# Tuning a minibinder against a Bacillota EndoU domain-containing protein

Target, an EndoU domain-containing protein from Bacillota (possibly a single domain of it): MLEQLEHTESFRENTVKHIFEGEVRRRQAKGYHYVNIEGTAGEAIPDTRVDLGNGVYEVDVKVNGVIKHAKSTIFPDTMSPQEVVDVINEAYNNREYIEGTRNTYSGTAKNGIKIDMFLDKNGKIISAFPSQNQ

Starting minibinder, 70 residues: DFEERLLESFIDPEAEEPIKAFVEAASRAGVTPEQLESMDGGQLLALMAELKDRGLLSDEDYNYLYAQFQ

Co-folded model of the target and the binder:
Amino acid sequence: MLEQLEHTESFRENTVKHIFEGEVRRRQAKGYHYVNIEGTAGEAIPDTRVDLGNGVYEVDVKVNGVIKHAKSTIFPDTMSPQEVVDVINEAYNNREYIEGTRNTYSGTAKNGIKIDMFLDKNGKIISAFPSQNQ
Amino acid sequence: DFEERLLESFIDPEAEEPIKAFVEAASRAGVTPEQLESMDGGQLLALMAELKDRGLLSDEDYNYLYAQFQ
């Protein structure tokens, strides 16, 4: 499923895994911004969910049993993984730099979801996730 | 090299400068590389916030390092 995703030319090599499965690096869980795929290492903690609008919510997560120390903002469960990639690309195409950061940008998808993203110096997406301000 | 190992734990492969700033700020606060290496994510986040509050770590570097936990 994830290996069949299209339109990832602007994504760095590990970004799909980061967003859809999460990662553990140096005993720290990172990523995991879409929960509607069975069998990933990521797991949302249901009692911690807070709705943010537009079907977006934030929640505490674990990746491979490791607690993530920041809440994850989650793309709506009604979207497919390909729709998530497509809205990230939409936000990427209208992104604006966030002043006071090194590499953070924000854009808005056609469906109204605001998306924050981190870019490398070549403009590739390191990570992308719904903004907390929907 | 400790800084290289720490860099490997970050999602942005180009985080060298913010990591150097963090390690230097930690050193000024009396936290050694060995202590940093033993910290989990929660401890690192708390230290980064403390260093920022004490003016040892800039807001820009703090925001960038914090983002690595997203």
């Amino acid at each position: 499923m994830l290996e069949q995703l299209e339109h990832t030319e602007s994504f760095r090599e590990n970004t799909v895994k980061h967003i859809f499965e999460g990662e553990v690096r140096r005993r720290q869980a990172k990523g995991y911004h879409y929960v509607n795929i069975e069998g990933t290492a990521g797991e949302a903690i249901p009692d911690t969910r807070v709705d943010l609008g537009n079907g977006v919510y934030e929640v505490d997560v674990k990746v491979n049993g490791v607690i993530k120390h920041a809440k994850s903002t989650i793309f709506p469960d009604t979207m497919s993984p390909q729709e998530v990639v497509d809205v990230i690309n939409e936000a990427y195409n209208n992104r604006e730099y966030i002043e006071g950061t090194r590499n953070t940008y924000s854009g808005t998808a056609k469906n109204g979801i605001k998306i924050d993203m981190f870019l490398d110096k070549n403009g590739k997406i390191i990570s992308a996730f719904p903004s907390q301000n929907q | 090299d400790f800084e290289e190992r720490l860099l490997e734990s970050f999602i942005d492969p180009e985080a060298e400068e913010p990591i150097k700033a963090f390690v230097e700020a930690a050193s000024r606060a009396g936290v050694t590389p060995e202590q940093l290496e033993s910290m989990d994510g929660g401890q690192l986040l708390a230290l980064m916030a403390e260093l920022k509050d004490r003016g040892l770590l800039s807001d820009e570097d703090y925001n960038y390092l914090y983002a690595q936990f997203q």

The site combined a basic stretch of the target (R25, R26, R27 and K30), hydrophobic strand residues (F118, I126 and F129) and a polar loop running from G100 to N103. Target H18, H69 and K121 also formed part of it. All structures and effects on binding described here were computed, and none was tested experimentally.

Each step changed the best design so far, called the incumbent, and every change refers to the binder. The first incumbent, the starting design, could not be placed on the target with confidence.

## Helices 1 and 5

Step 1 was E8M+F10I+E60D, and under these changes the predicted affinity moved downward. They replaced an acid in helix 1 with methionine, swapped an aromatic loop residue for a branched one, and shortened an acid in helix 5. Neither design had a reliable pose, so there were no contacts to explain the loss.

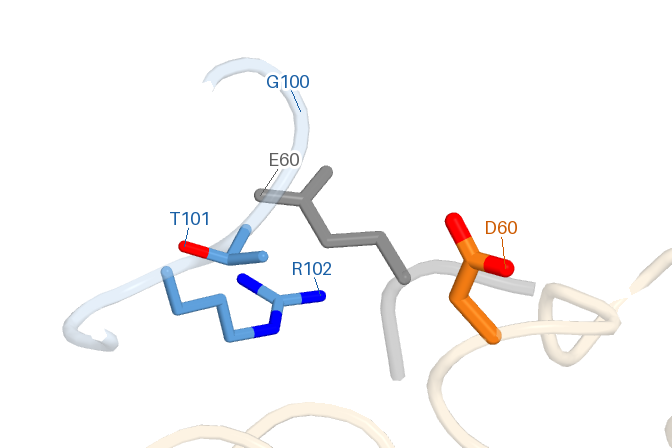
Binder change E60D near target G100, T101 and R102, with the old side chain in gray, the new one in orange and target residues in blue. Each close-up shows one of several predicted models, with close polar atoms joined by dashes; some don't hold up in repeat predictions, and the text doesn't count them.

In step 2, introducing E8D+L36A+Q68M decreased the predicted affinity. The changes shortened the helix 1 acid, trimmed a leucine in helix 3 and removed an amide from helix 5. Aspartate generally suits a helix less well than glutamate, but with the pose still unresolved, the cause remained open.

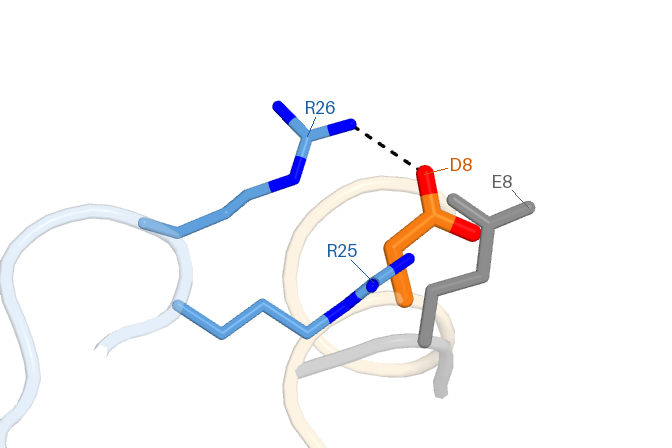
Binder change E8D with target R25 and R26.

Step 3 put N63H+Y64T+A67L on the binder, and computed affinity increased relative to the incumbent. A credible pose now appeared, with binder H63 against target T101 and T104, binder T64 against target R102, and binder L67 on target F118.

Positions three or four apart share a helical face, so these side chains could meet the target together. Leucine plausibly reached hydrophobic surface that alanine could not, while histidine and threonine suited the polar residues beside it. No change was tested alone, so the credit belonged to the set, and all three were carried forward.

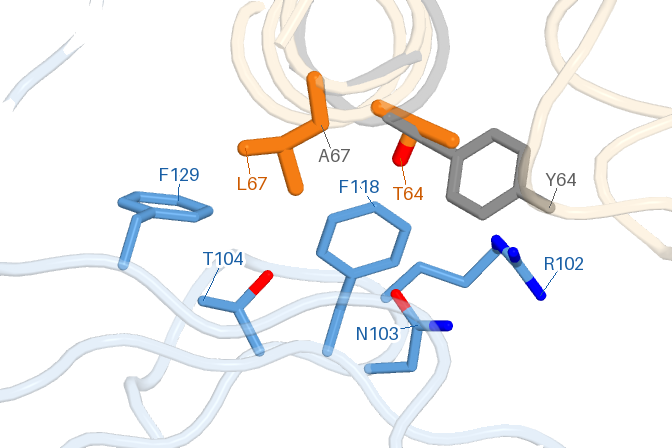
Binder changes A67L and Y64T with target R102, N103, T104, F118 and F129.

## The loop after helix 1 and the F118 patch

Binding after step 4, P13D+G41Q+L67F, was predicted to be sharply reduced. In the incumbent, P13 had grazed target R12, G41 had grazed target Q28 and H69, and L67 had rested on target F118. The variant had no dependable pose. Proline restricts a backbone and glycine leaves room for close approach, so either could have mattered more than its light contacts suggested, although the larger ring at 67 was also a suspect.

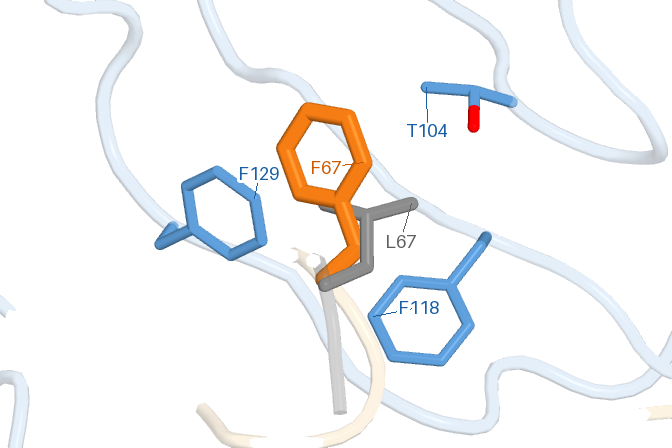
Binder change L67F, with the variant laid onto the earlier design's pose, beside target T104, F118 and F129.

In step 5, modelled binding by the E14D variant surpassed that of the incumbent. Both the old and the new loop residue lay against target K121 and hydrogen-bonded to its backbone. The differences arose elsewhere: binder E60 gained packing against target R102, while binder D12 lost its contact with target F118.

Aspartate keeps the charge with one fewer methylene, so it may have held the same interaction with less flexibility to give up. That mechanism was only an inference, but the gain belonged to this single change, and D14 was kept.

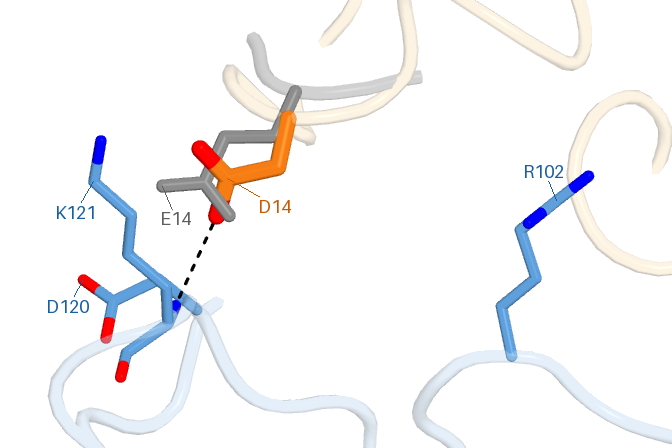
Binder change E14D with target R102, D120 and K121.

Under L6F+L36G+L67I, step 6, the expected affinity fell. Binder I67 still met target F118, but F6 lacked the faint contact that L6 had made with target R26, and G36 lost the backbone hydrogen bond from L36 to that arginine. A backbone bond needs no particular side chain, but it does need the backbone held in place. Glycine may have loosened helix 3, though its effect was not isolated.

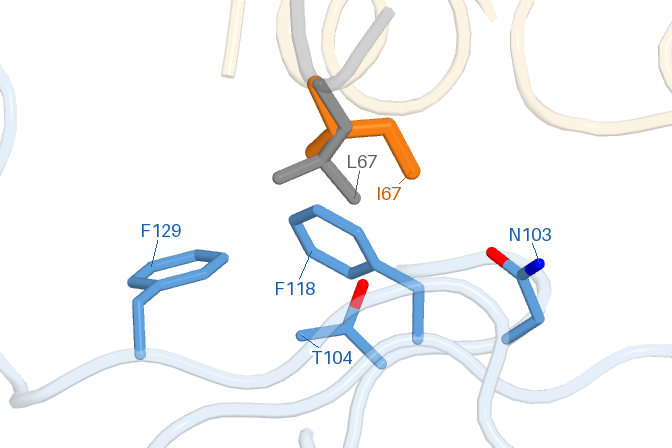
Binder change L67I with target N103, T104, F118 and F129.

Introducing I11L in step 7 left the predicted affinity essentially unchanged. Binder I11 had nestled against target H18, F118 and I126, whereas leucine kept the first two and exchanged I126 for K30. Binder E37 also gained a salt bridge to target R26. The position apparently tolerated a differently branched hydrophobe of the same size, but with no clear gain, I11 stayed.

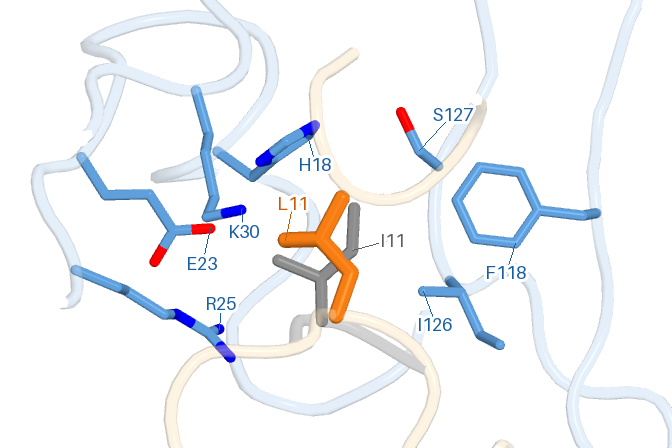
Binder change I11L among target residues including H18, K30, F118 and I126.

Step 8 placed F10H on the binder, and its computed affinity roughly matched the incumbent's. Either residue hydrogen-bonded to target R25 through its own backbone, which probably explained the tolerance. At the binder's C-terminus, F69 took over from Q70 the backbone bonds to target G31 and K68, and binder Q68 gained a hydrogen bond to target K30. The reshuffle brought no evident advantage, and F10 was retained.

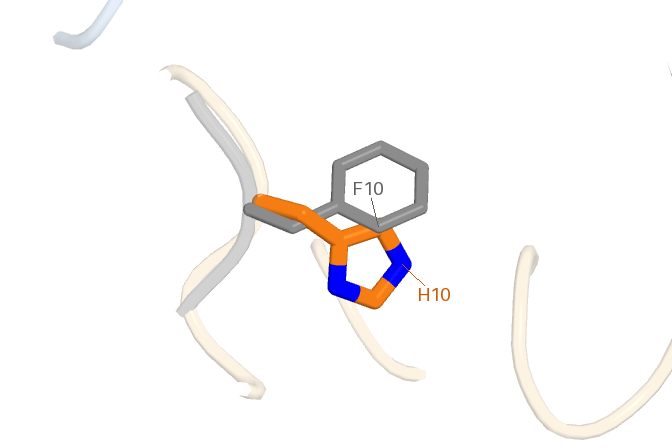
Binder change F10H, with no target residue near enough to be drawn.

After F10H+G42R+Q68D in step 9, predicted binding was greatly reduced, and the binder could no longer be placed reliably. In the incumbent, the backbones of F10 and Q68 had bonded to target R25 and K30 respectively, and G42 in helix 4 had just reached target H69. Since F10H alone had been tolerated, suspicion fell on the other changes or on the combination. An arginine at 42 could have crowded target H69 or been repelled by nearby target K68.

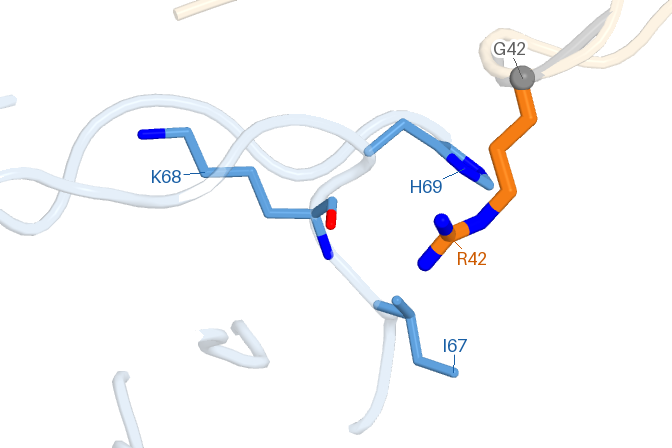
Binder change G42R, with the variant laid onto the earlier design's pose, beside target I67, K68 and H69.

## The aromatic surface and the R102 loop

In step 10, modelled binding by L6W+D12W+L67Y trailed the incumbent's by a wide margin. Binder W6 brushed target Q28 instead of R26, and Y67 stayed on target F118. Binder W12 lay against target N103 and I126 but lacked the hydrogen bond that D12 had made to N103.

Binder D14 also lost its bond to the target K121 backbone, and binder E60 came away from target T101. The large aromatics may together have preserved surface contact while displacing the polar groups around them.

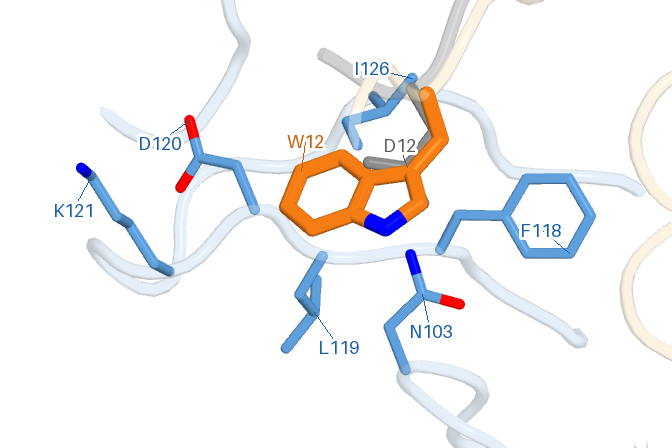
Binder change D12W with target residues including N103, F118, K121 and I126.

Step 11 was E8Q+E60K+L67F, under which the predicted affinity dropped. Binder position 8 remained in marginal contact with target R25, and F67 spread from target F118 onto T104 and F129. Binder K60 still lay along target T101 and R102, but the salt bridge from E60 to R102 was gone. Putting a positive charge beside that arginine was a likely cost, and the broader contact at 67 did not rescue the set.

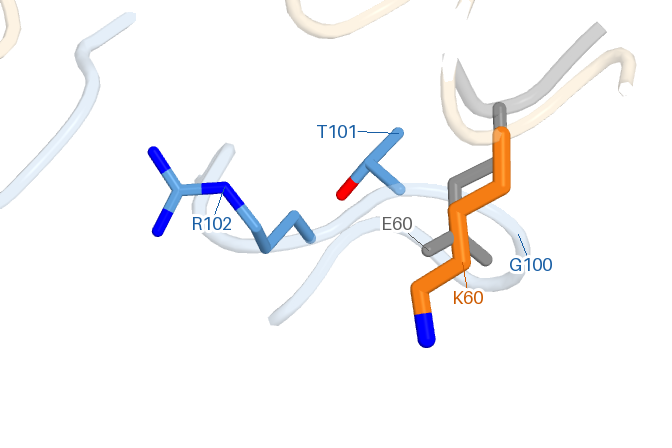
Binder change E60K with target G100, T101 and R102.

Introducing F10L+G42A+L67F in step 12 decreased the computed affinity severely. With no trustworthy pose, the former contacts of these positions with target R25, H69 and F118 could not be followed. Even a methyl group at 42 might have obstructed a close approach. However, phenylalanine at 67 had again appeared in a losing set, and leucine at 10 had not been tested alone.

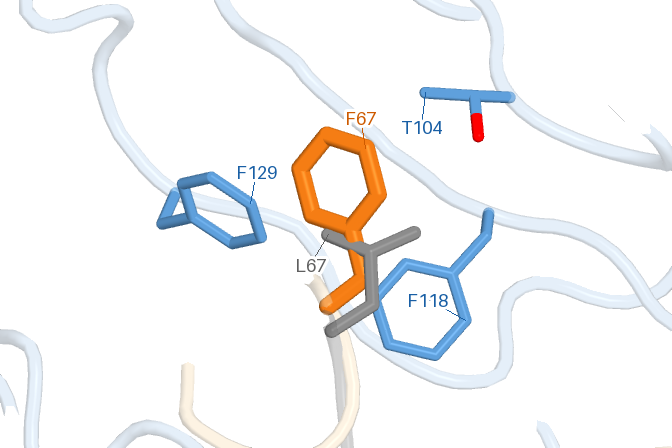
Binder change L67F with target T104, F118 and F129.

## Supporting helices and the basic stretch

Binding after step 13, E17P, was predicted to be much weaker. Neither residue at this helix 2 position made a lasting target contact, yet the binder adopted a different pose. Proline lacks the backbone NH used in helical hydrogen bonding, so it may have distorted the helix and repositioned the binding loop just before it.

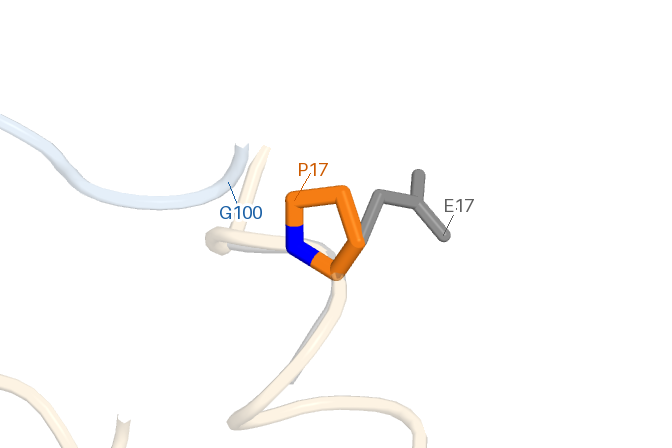
Binder change E17P, with the old binder laid onto the new pose, near target G100.

In step 14, expected binding by I11S+M39F+L67E fell far behind the incumbent's, and no convincing pose remained. Binder I11 and L67 had both covered target F118, while the M39 backbone had bonded to target R26 and R27. A small hydroxyl and a carboxylate are poor partners for a phenyl ring, so lost hydrophobic packing was a natural explanation. M39F could also have disturbed its loop.

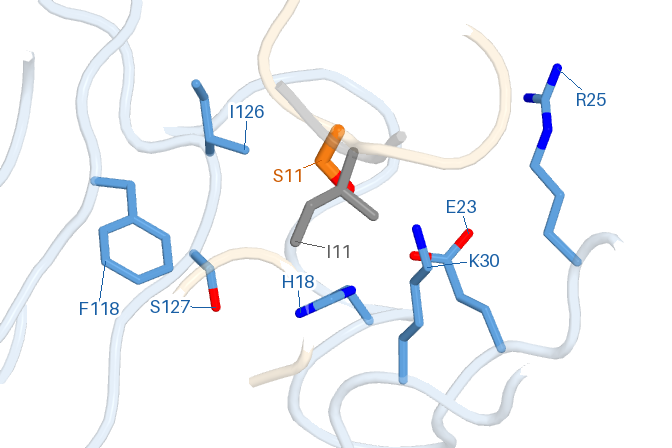
Binder change I11S among target residues including H18, R25, F118 and I126.

Under L36Y alone, step 15, the modelled affinity declined. The backbone hydrogen bond from binder position 36 to target R26 disappeared, and tyrosine made no stable target contact in its place. Glycine had lost the same bond in step 6. That both a smaller and a larger residue did so suggested that leucine's fit helped position helix 3.

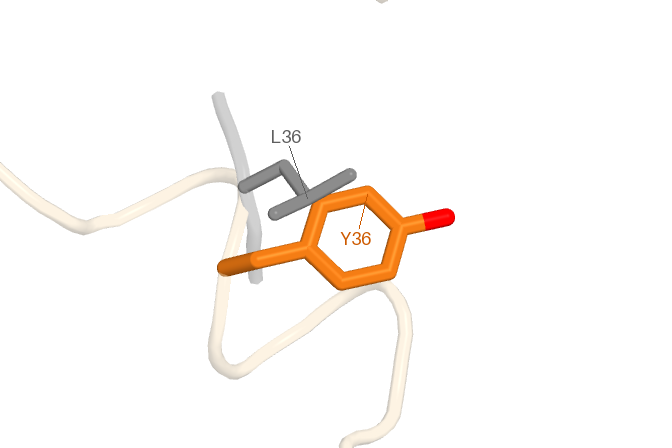
Binder change L36Y, with no target residue close enough to show.

Introducing L6F+L67M+Q68D in step 16 increased the predicted affinity greatly. Binder F6 packed against target R26, which L6 had only grazed, and M67 covered target F129 as well as F118. Where binder Q68 had offered target K30 a backbone hydrogen bond, D68 lay against it and formed a salt bridge.

Each contact made chemical sense: aromatic rings pair well with arginine, flexible methionine adapts to aromatic surfaces, and aspartate complements lysine. Yet L6F had been in a losing set in step 6, where it missed R26, and Q68D had been in another in step 9. Their companions there may have masked or prevented a benefit. None could be credited alone, and all three entered the incumbent.

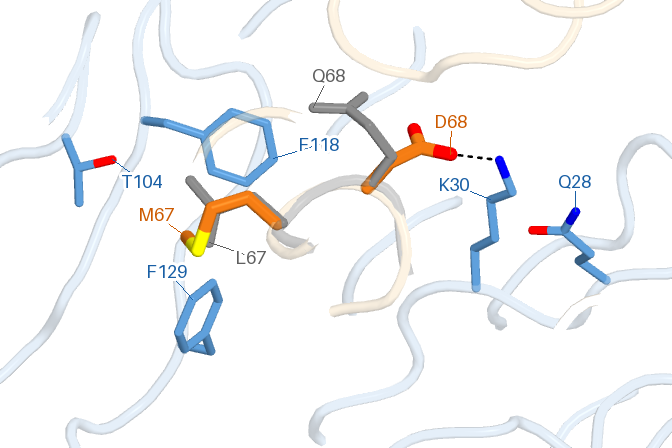
Binder changes L67M and Q68D with target Q28, K30, T104, F118 and F129.

Step 17 put I11V+A15F+Q70S on that binder, and computed affinity decreased steeply. The smaller V11 touched target H18 and K30, giving up the contacts of I11 with target R25, F118 and I126. Binder F15, like alanine, hardly reached target R102. Binder S70 kept the contacts with target H33, K68 and F129 but lost the backbone pairing with G31.

Elsewhere, binder P13 left target R12 and I126, and binder M39 lost its bond to target R26, although binder T64 gained packing on target R102. A less well seated loop was a plausible cause, but the C-terminal change may have contributed.

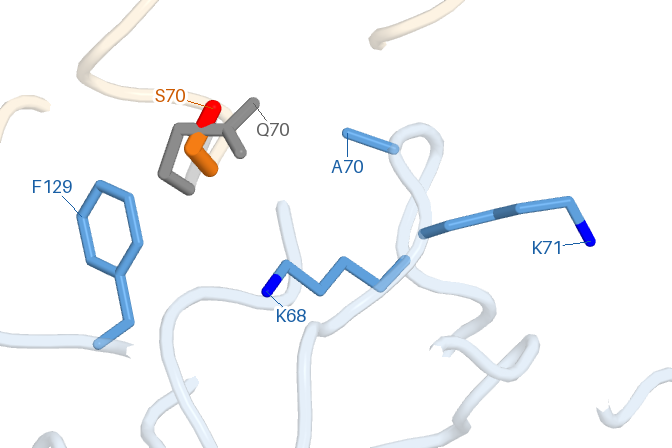
Binder change Q70S with target K68, A70, K71 and F129.

## The whole interface

The best design overall came from step 16: DFEERFLESFIDPDAEEPIKAFVEAASRAGVTPEQLESMDGGQLLALMAELKDRGLLSDEDYHTLYMDFQ

It carried L6F+E14D+N63H+Y64T+A67M+Q68D relative to the start, had a confidently modelled interface and was predicted to bind far better.

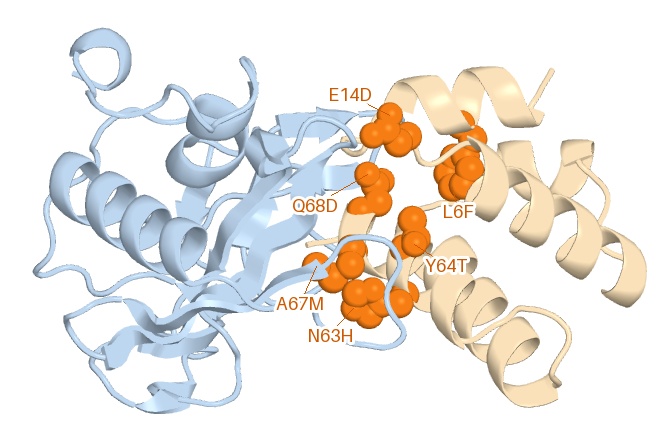
The final complex, with the target in pale blue, the binder in pale orange and side chains that differ from the start as orange spheres.

The predictions favored medium-sized hydrophobic side chains around target F118: isoleucine or leucine at binder position 11, and methionine at 67, which also reached target F129. Around that center they favored acids facing the target's basic residues, with binder D12 and E60 at R102, D14 at K121 and D68 at K30. Binder H63 and T64 supplied polar partners for target T101, R102 and T104, and binder F6 offered a ring to target R26. Of the retained changes, only E14D showed its benefit in isolation.

The favored interface also used many backbone hydrogen bonds, from binder F10, L36, E37 and M39 to the target's R25 to R27 stretch, from G42 to target H69, and from Q70 to target G31, H33 and K68. Histidine was tolerated at 10, but the predictions favored keeping leucine at 36 and keeping proline out of 17. On the weaker evidence of combined changes, they also argued against replacing G41 or G42, shrinking 11, or placing tryptophan at 12, a positive charge at 60, or an acid or aromatic ring at 67.